The target was YpeA, a bacterial acetyltransferase. The site comprised a helix near its N-terminus, the loop that follows, and a neighbouring patch contributed by later parts of the chain. The binder was an antibody Fv. Every structure and binding effect described here was predicted by computation, not measured.

Target sequence: MPIREFCMADYTSVLALWQDAGLELNPSDSFEGLQKKLERDPDLFLVVEEDGQILGALLAGYDGRRGWLYHMAIHPFGQGQGWGKRMLEELEARLKAKGCQKLNLLIEPSYTGAQDFFERLGYRCDELIFMEKWLD

Starting design: VH: EVQLVQSGAEVKKPGASVKVSCKASGYTFTDSSIHWVRQAPGQGLEWIGYIITVFGAPTYRRKFQGRVTMTADTSTSTVYMELSSLRSEDTAVYYCARQLKGELYLDYWGQGTLVTVSS VL: DVQVTQSPSSLSASVGDRVTITCRSSQSLKYDKDGYNLSWYLHKPGKAPQLLIYEASNRASGVPDRFSGSGSGTDFTLTISSLQPEDFATYYCQQLYFQSSTFGQGTKVEIK

The two are predicted to dock like this:
Amino acid sequence: MPIREFCMADYTSVLALWQDAGLELNPSDSFEGLQKKLERDPDLFLVVEEDGQILGALLAGYDGRRGWLYHMAIHPFGQGQGWGKRMLEELEARLKAKGCQKLNLLIEPSYTGAQDFFERLGYRCDELIFMEKWLD
Amino acid sequence: EVQLVQSGAEVKKPGASVKVSCKASGYTFTDSSIHWVRQAPGQGLEWIGYIITVFGAPTYRRKFQGRVTMTADTSTSTVYMELSSLRSEDTAVYYCARQLKGELYLDYWGQGTLVTVSS
Amino acid sequence: DVQVTQSPSSLSASVGDRVTITCRSSQSLKYDKDGYNLSWYLHKPGKAPQLLIYEASNRASGVPDRFSGSGSGTDFTLTISSLQPEDFATYYCQQLYFQSSTFGQGTKVEIK
């Protein structure tokens, strides 16, 4: 099965995939940040690998109350094969096994088409005000 | 306006190293990768590699693996490419070029840096 | 590794001529329904390369509409509908996928 858990040997390939998809890279996406993420939820960080290439990556978490999808991208050569749906199904199954009942994500308006993709898979858009503060 | 300004021409002897700089301005430097491309006399364009600027994460063409090092300094919006163990066939004009996040092409290019390797 | 090969390696033409340059990839460059990871660049000696066409058919900002790109799968074409004096240059195709980037060997367009 080409869906597997991320390991640090994948770091540069996954970072490149996310940047090529136009995702915002944060300090938590640094080498050390992803090492720390693996210490918590290694089974919620998934990649698609075929023929030695990373064709997809999905970073998620479970905080004991809700699941959160932080980053997801499918390499263009993996698109049209249903890998996006298949990776989400795997994530949802893993979250469900942990007792998680709801999976949340945020979509930047500039990512056109992402909302439609998730809505077709049963996700609902809520009208909420998102607030953030850096804790330096 | 987006600009990539490179360091000046270099003359080196075989076996030495060269470090070429590329200073970016006019956009958010960390939103990009910087590619390096060279052209030897009478030859076409040859891709060397790129660096994801936000974390200084490079990828090198296999041919250059072990001889090239790319680094990024986000405080000065500058990328460096160092090529070691220089040979006469490394004589070329070296270009840096920008790939903006979400795009799969090189939209802005530096002016080029001539590196001459001669004894 | 994905290779891209241009044809011809050089050509002679007059101002006003229609010019066609082809680029063939060793693998399909398709990445969505209508997208292909292929770009075209113009390069003159002593100048930086200039992006002309991205994603096979999209004209870059400021590029005259006499330049057009087309093609699909493995076969791509750059067309200059009416050659101008400033168009005598070397043209390169490029792919930027498959863990690396590859330029074609170039096509030199010379005045007849």
């Amino acid at each position: 099965m080409p869906i597997r858990e991320f390991c640090m040997a994948d770091y540069t390939s996954v970072l490149a995939l996310w940047q090529d998809a136009g995702l915002e890279l944060n300090p938590s996406d640094s080498f050390e940040g992803l090492q720390k993420k693996l210490e918590r939820d290694p089974d919620l960080f998934l990649v698609v690998e075929e023929d030695g290439q990373i064709l997809g990556a999905l970073l998620a978490g479970y905080d004991g109350r809700r699941g959160w999808l932080y980053h997801m991208a499918i390499h263009p050569f993996g698109q049209g094969q249903g890998w996006g749906k298949r990776m989400l199904e795997e994530l949802e199954a893993r979250l469900k096994a942990k007792g998680c009942q709801k999976l949340n994500l945020l979509i930047e308006p500039s990512y056109t088409g992402a909302q439609d993709f998730f809505e077709r898979l049963g996700y609902r858009c809520d009208e909420l005000i998102f607030m953030e503060k850096w804790l330096d | 306006e987006v600009q990539l300004v490179q360091s000046g021409a270099e003359v080196k002897k075989p076996g030495a190293s060269v470090k070429v700089s590329c200073k970016a301005s006019g956009y958010t430097f960390t939103d990009s990768s910087i590619h390096w491309v060279r052209q030897a006399p009478g030859q076409g364009l040859e891709w060397i590699g790129y660096i994801i600027t936000v974390f200084g994460a490079p990828t090198y063409r296999r041919k250059f693996q072990g001889r090239v090092t790319m680094t990024a300094d986000t405080s000065t919006s500058t990328v460096y490419m160092e090529l070691s163990s220089l040979r006469s066939e490394d004589t070329a004009v070296y270009y840096c070029a920008r790939q903006l996040k979400g795009e799969l092409y090189l939209d802005y290019w530096g002016q080029g840096t001539l590196v001459t390797v001669s004894s | 590794d994905v290779q891209v090969t241009q044809s011809p390696s050089s050509l002679s033409a007059s101002v006003g001529d229609r010019v066609t340059i082809t680029c063939r990839s060793s693998q399909s460059l398709k990445y969505d329904k209508d997208g292909y990871n292929l770009s075209w660049y113009l390069h003159k000696p002593g100048k930086a390369p200039q992006l002309l066409i991205y994603e096979a058919s999209n004209r870059a900002s400021g590029v005259p509409d006499r330049f057009s790109g087309s093609g699909s799968g493995t076969d791509f074409t750059l067309t200059i509908s009416s050659l101008q004096p400033e168009d005598f240059a070397t043209y390169y195709c490029q792919q930027l996928y498959f863990q690396s980037s590859t330029f074609g060997q170039g096509t030199k367009v010379e005045i007849k």

Heavy- and light-chain residues carry the prefixes H: and L:, and target residues carry none. Numbering is sequential along each chain.

In the starting design, CDR-H2 lay across L15, A16 and the stretch beginning at L25. CDR-H3 made polar contacts with Q19, D20 and E24, while light-chain aromatics covered H75, P76 and F77. Each mutant was built on and compared with the parent, the best design up to that point.

## Mutant 1: H:S32K

H:S32K was predicted to impair binding severely and was dropped. The CDR-H1 serine had only grazed Q19, and the mutant could not be placed reliably on the target. A long, charged side chain may not fit here.

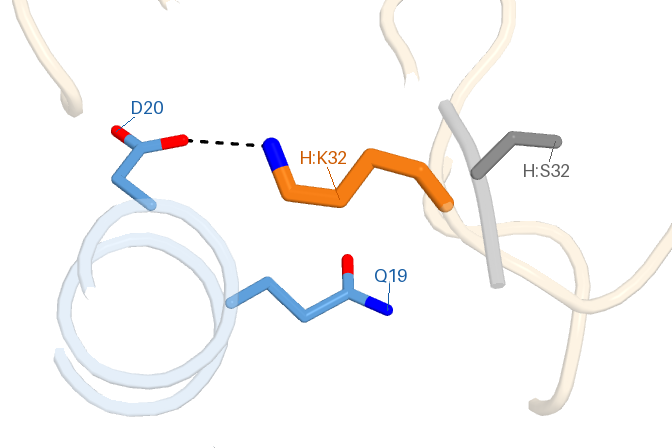
H:S32K is shown near Q19 and D20, with the old side chain gray, the new one orange and target residues blue. In every panel, a dashed line is a polar contact in that particular model; the text goes by what most predictions agree on, which may be fewer bonds.

## Mutant 2: H:G102N and L:F98Y

With H:G102N and L:F98Y, computed binding went down sharply, and the parent was kept. H:G102 had formed a backbone-to-backbone hydrogen bond with Q19, and L:F98 had rested against F77. No dependable pose emerged. Glycine may permit a loop shape that asparagine disfavors, but neither substitution was tested alone.

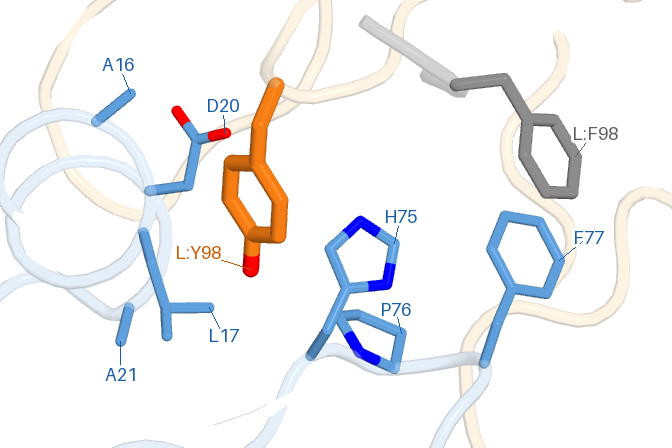
L:F98Y is overlaid on the parent's pose near D20, H75, P76 and F77.

## Mutant 3: H:S33L and H:I52K

Combining H:S33L and H:I52K was expected to give a far weaker binder, so neither was retained. Leucine lacks the hydroxyl of H:S33, which had hydrogen-bonded to Q19, and lysine put a charge where H:I52 had covered L15, A16 and Q19. Either could have been responsible, and the binding mode was uncertain.

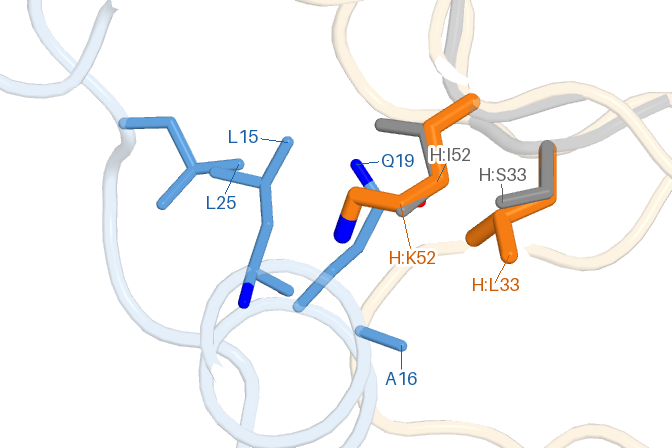
H:S33L and H:I52K are overlaid on the parent's pose beside L15, A16, Q19 and L25.

## Mutant 4: H:S32R and L:K30Y

The mutant carrying H:S32R and L:K30Y was predicted to bind much worse and was set aside. H:S32 had made marginal contact with Q19, as had L:K30 with F77. The new contacts could not be assigned, although the result echoed the earlier basic substitution at H:S32.

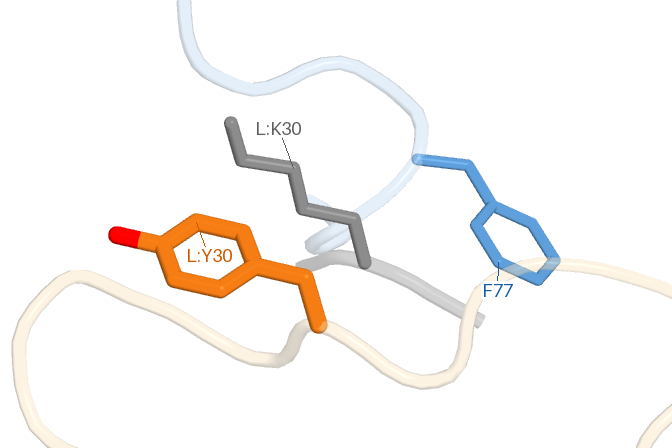
L:K30Y is shown beside F77.

## Mutant 5: L:Y31S and L:Q99N

Together, L:Y31S and L:Q99N were expected to hurt considerably, and the parent stood. L:Y31 had lain against P76, and L:Q99 against Q53. Aromatic rings pack well on proline, and the shorter replacements may have fallen out of reach, but there was no trustworthy pose to confirm this.

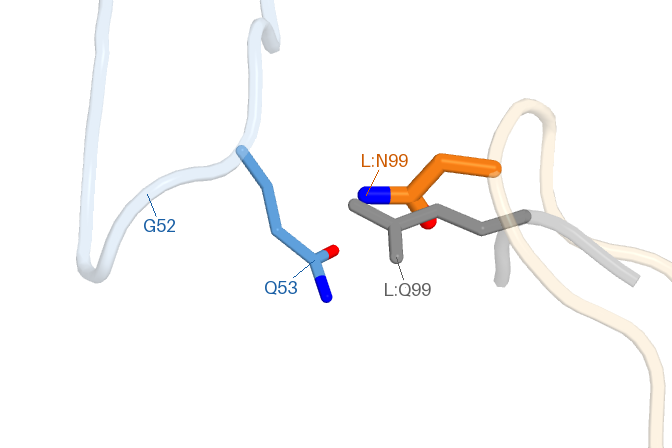
L:Q99N is shown with G52 and Q53.

## Mutant 6: H:D31L

H:D31L left computed binding about the same and was not adopted. The CDR-H1 aspartate had sat near the like-charged E24, whereas leucine found no stable partner. H:K101 also traded its salt bridge with E24 for a hydrogen bond to the G22 backbone, possibly offsetting any relief of repulsion.

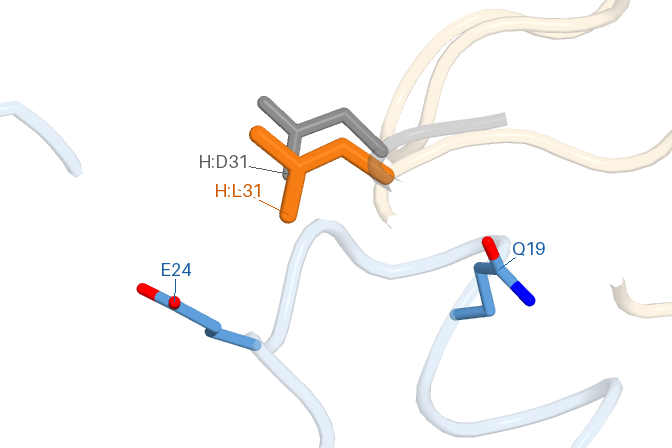
H:D31L is shown near Q19 and E24.

## Mutant 7: H:K101H and L:Q99Y

Pairing H:K101H with L:Q99Y was predicted to impair binding greatly, and both were discarded. H:K101, in CDR-H3, had run along Q19 and G22 to form a salt bridge with E24. Histidine, shorter and mostly neutral, probably could not do so. The bulkier tyrosine near Q53 may also have contributed, but the mutant's placement was unresolved.

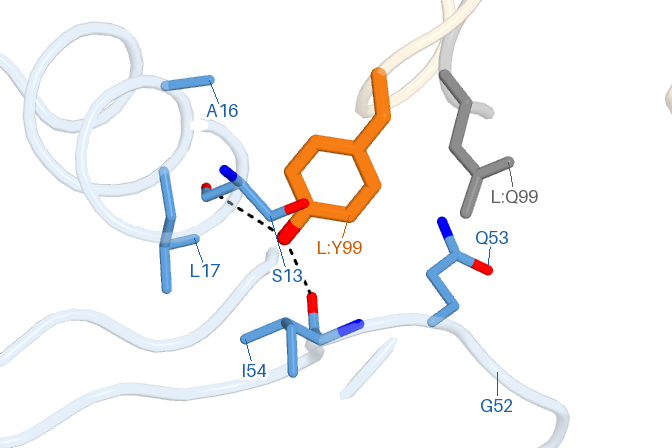
L:Q99Y is shown with S13, A16, L17 and Q53.

## Mutant 8: H:K101T and H:E103H

Computed binding went down steeply with H:K101T and H:E103H, leaving the parent in place. No credible complex was obtained. Because H:E103 had merely brushed D20, loss of the lysine's charge and reach toward E24 seemed the likelier cause, though it was not isolated.

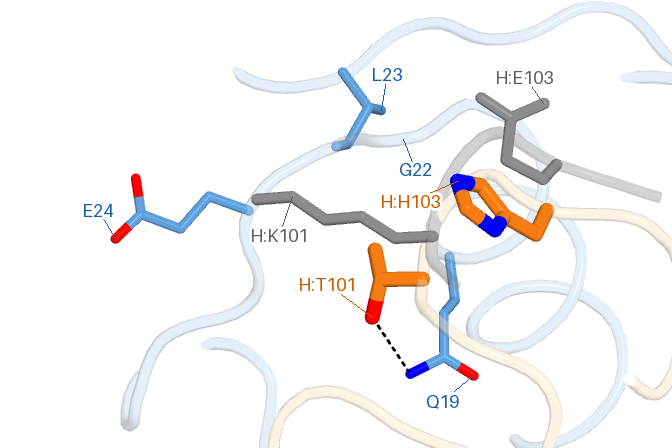
H:K101T and H:E103H are shown with Q19, G22, L23 and E24.

## Mutant 9: H:K101T and H:E103K

The H:K101T and H:E103K mutant was expected to be a much weaker binder and was not kept. It too lacked a reliable pose. A lysine two positions along, at the position bordering D20, apparently could not replace the one paired with E24.

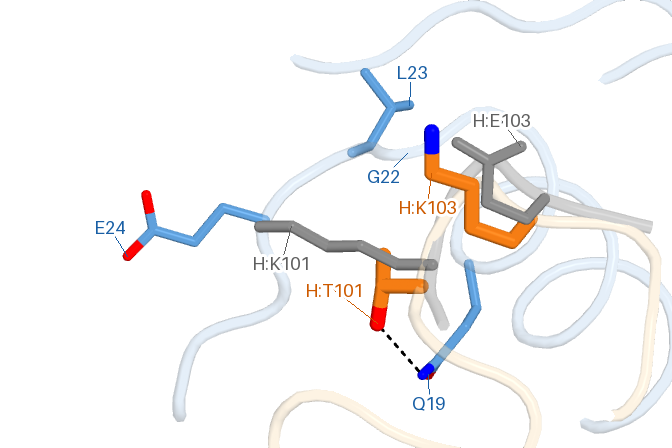
H:K101T and H:E103K are shown with Q19, G22, L23 and E24.

## Mutant 10: H:A57V

H:A57V was predicted to improve binding, and this mutant became the parent. The CDR-H2 alanine had scarcely reached L15, whereas valine packed against Y11, T12 and L15. Its added methyl groups probably filled space along the helix and buried more nonpolar surface.

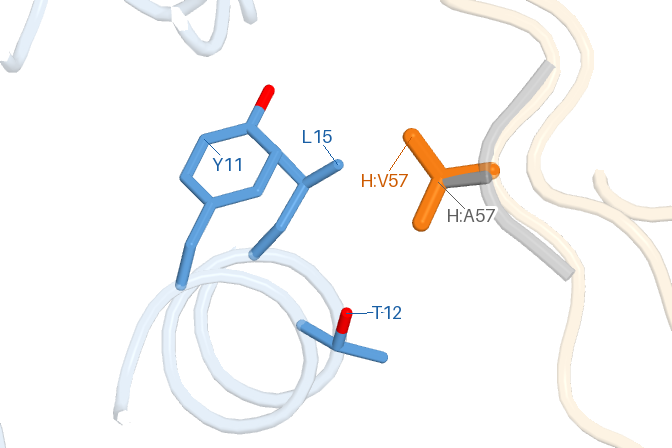
H:A57V is shown with Y11, T12 and L15.

## Mutant 11: H:V54I and L:Y97F

With H:V54I and L:Y97F added, the Fv was predicted to bind better, and both were carried forward alongside H:A57V. Isoleucine kept the valine's contact with L25. L:Y97 had lain against D20, H75 and P76 in the parent, while phenylalanine met F77 instead. Fuller packing on L25 or the aromatic pairing could explain the gain, but their contributions were not separated.

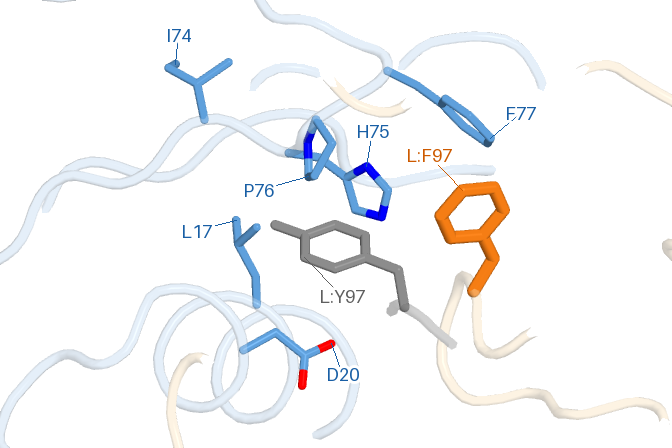
L:Y97F is shown near D20, H75, P76 and F77.

## Mutant 12: H:K101R

H:K101R was expected neither to help nor to hurt appreciably, so lysine stayed. Arginine still lay along Q19 and G22 and hydrogen-bonded to the G22 backbone, but touched E24 without a salt bridge. Meanwhile, a hydrogen bond to Q19 shifted from H:S32 to H:S33. These exchanges appeared to balance.

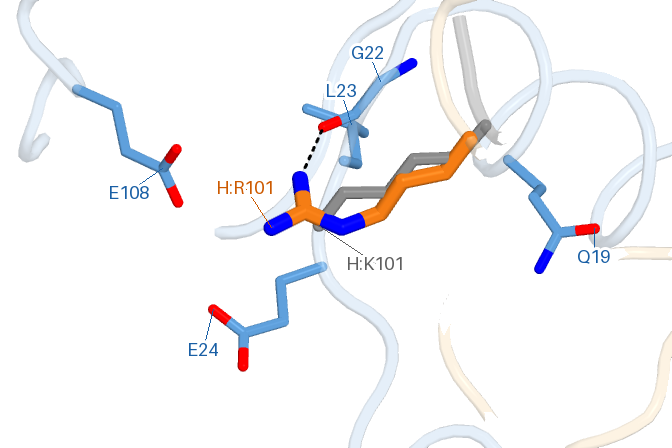
H:K101R is shown with Q19, G22, L23 and E24.

## Mutant 13: H:S33H

After H:S33H, computed binding went far down, and serine was retained. In this parent H:S33 only skimmed Q19. Histidine packed against Q19 and hydrogen-bonded to it and to D20, while the backbone hydrogen bond between H:S32 and Q19 disappeared. The contacts alone did not explain so large a decline, though the ring may have crowded the helix.

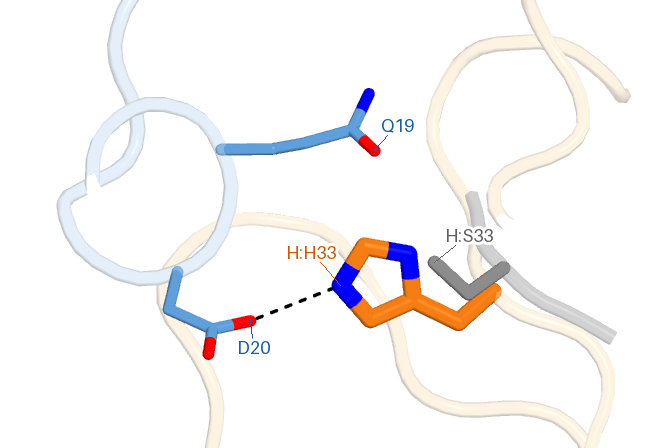
H:S33H is shown beside Q19 and D20.

## Mutant 14: H:S32R

On its own, H:S32R was expected to hurt badly and was rejected. The parent had a backbone hydrogen bond from this position to Q19, but the mutant had no well-defined pose. As with lysine, the site seemed unable to accommodate a long basic side chain.

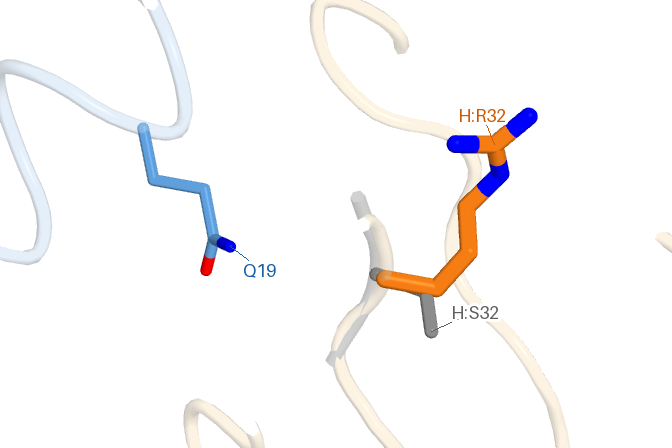
H:S32R is shown beside Q19.

## Mutant 15: H:I54L

The H:I54L mutant was predicted to bind far worse, and isoleucine remained. Both residues contacted L25, so the contacts offered no explanation. Valine and isoleucine branch at the beta carbon and leucine does not, which may matter for local fit or the shape of CDR-H2.

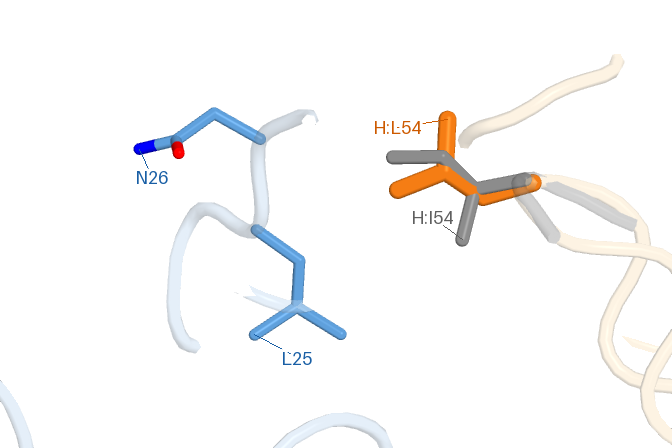
H:I54L is shown with L25 and N26.

## Mutant 16: L:Y31W and L:F98W

With L:Y31W and L:F98W, computed binding was essentially unchanged, and the parent was kept. L:W31 held on to P76 and also reached D20. Where L:F98 had met Q53 and H75, tryptophan contacted A16, L17 and H75 and made a backbone hydrogen bond with D20. L:Q99 lost its contact with A16, perhaps offsetting the added packing.

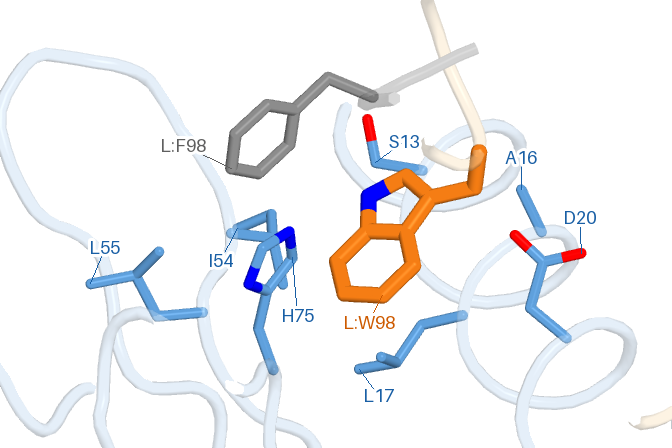
L:F98W is shown near A16, L17, D20 and H75.

## What the target favors

The best design overall was mutant 11, carrying H:V54I, H:A57V and L:Y97F. It was predicted to bind far better than the starting design, and its interface was modelled with moderate confidence.

Final design: VH: EVQLVQSGAEVKKPGASVKVSCKASGYTFTDSSIHWVRQAPGQGLEWIGYIITIFGVPTYRRKFQGRVTMTADTSTSTVYMELSSLRSEDTAVYYCARQLKGELYLDYWGQGTLVTVSS VL: DVQVTQSPSSLSASVGDRVTITCRSSQSLKYDKDGYNLSWYLHKPGKAPQLLIYEASNRASGVPDRFSGSGSGTDFTLTISSLQPEDFATYYCQQLFFQSSTFGQGTKVEIK

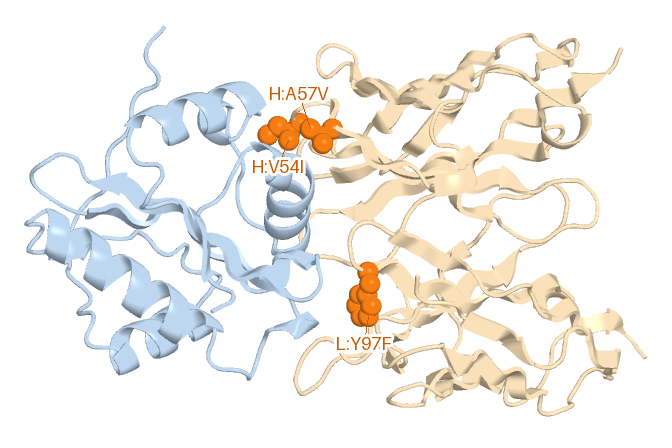
The final complex is shown with the target pale blue, the binder pale orange and side chains that differ from the start as orange spheres.

The predictions favored a hydrophobic CDR-H2, with H:I52 on L15 and A16, H:F55 spanning L15 and the turn around P27, valine at H:57 against T12 and L15, and a beta-branched residue at H:54 on L25. At the polar centre, they favored lysine or arginine at H:101 near E24 and small residues at H:32 and H:33 beside Q19. The best design also kept H:G102 bonded to the Q19 backbone, and H:Q99 and H:L104 on D20.

In the light chain, aromatics at L:31, L:97 and L:98 suited the patch from H75 to F77, with tryptophans at L:31 and L:98 jointly tolerated, while L:Q99 hydrogen-bonded to S13.

The predictions argued against long basic residues at H:32, histidine at H:33 and leucine at H:54. Less directly, the double mutants cautioned against removing the charge at H:101, adding one at H:52, replacing H:G102 or losing the ring at L:31.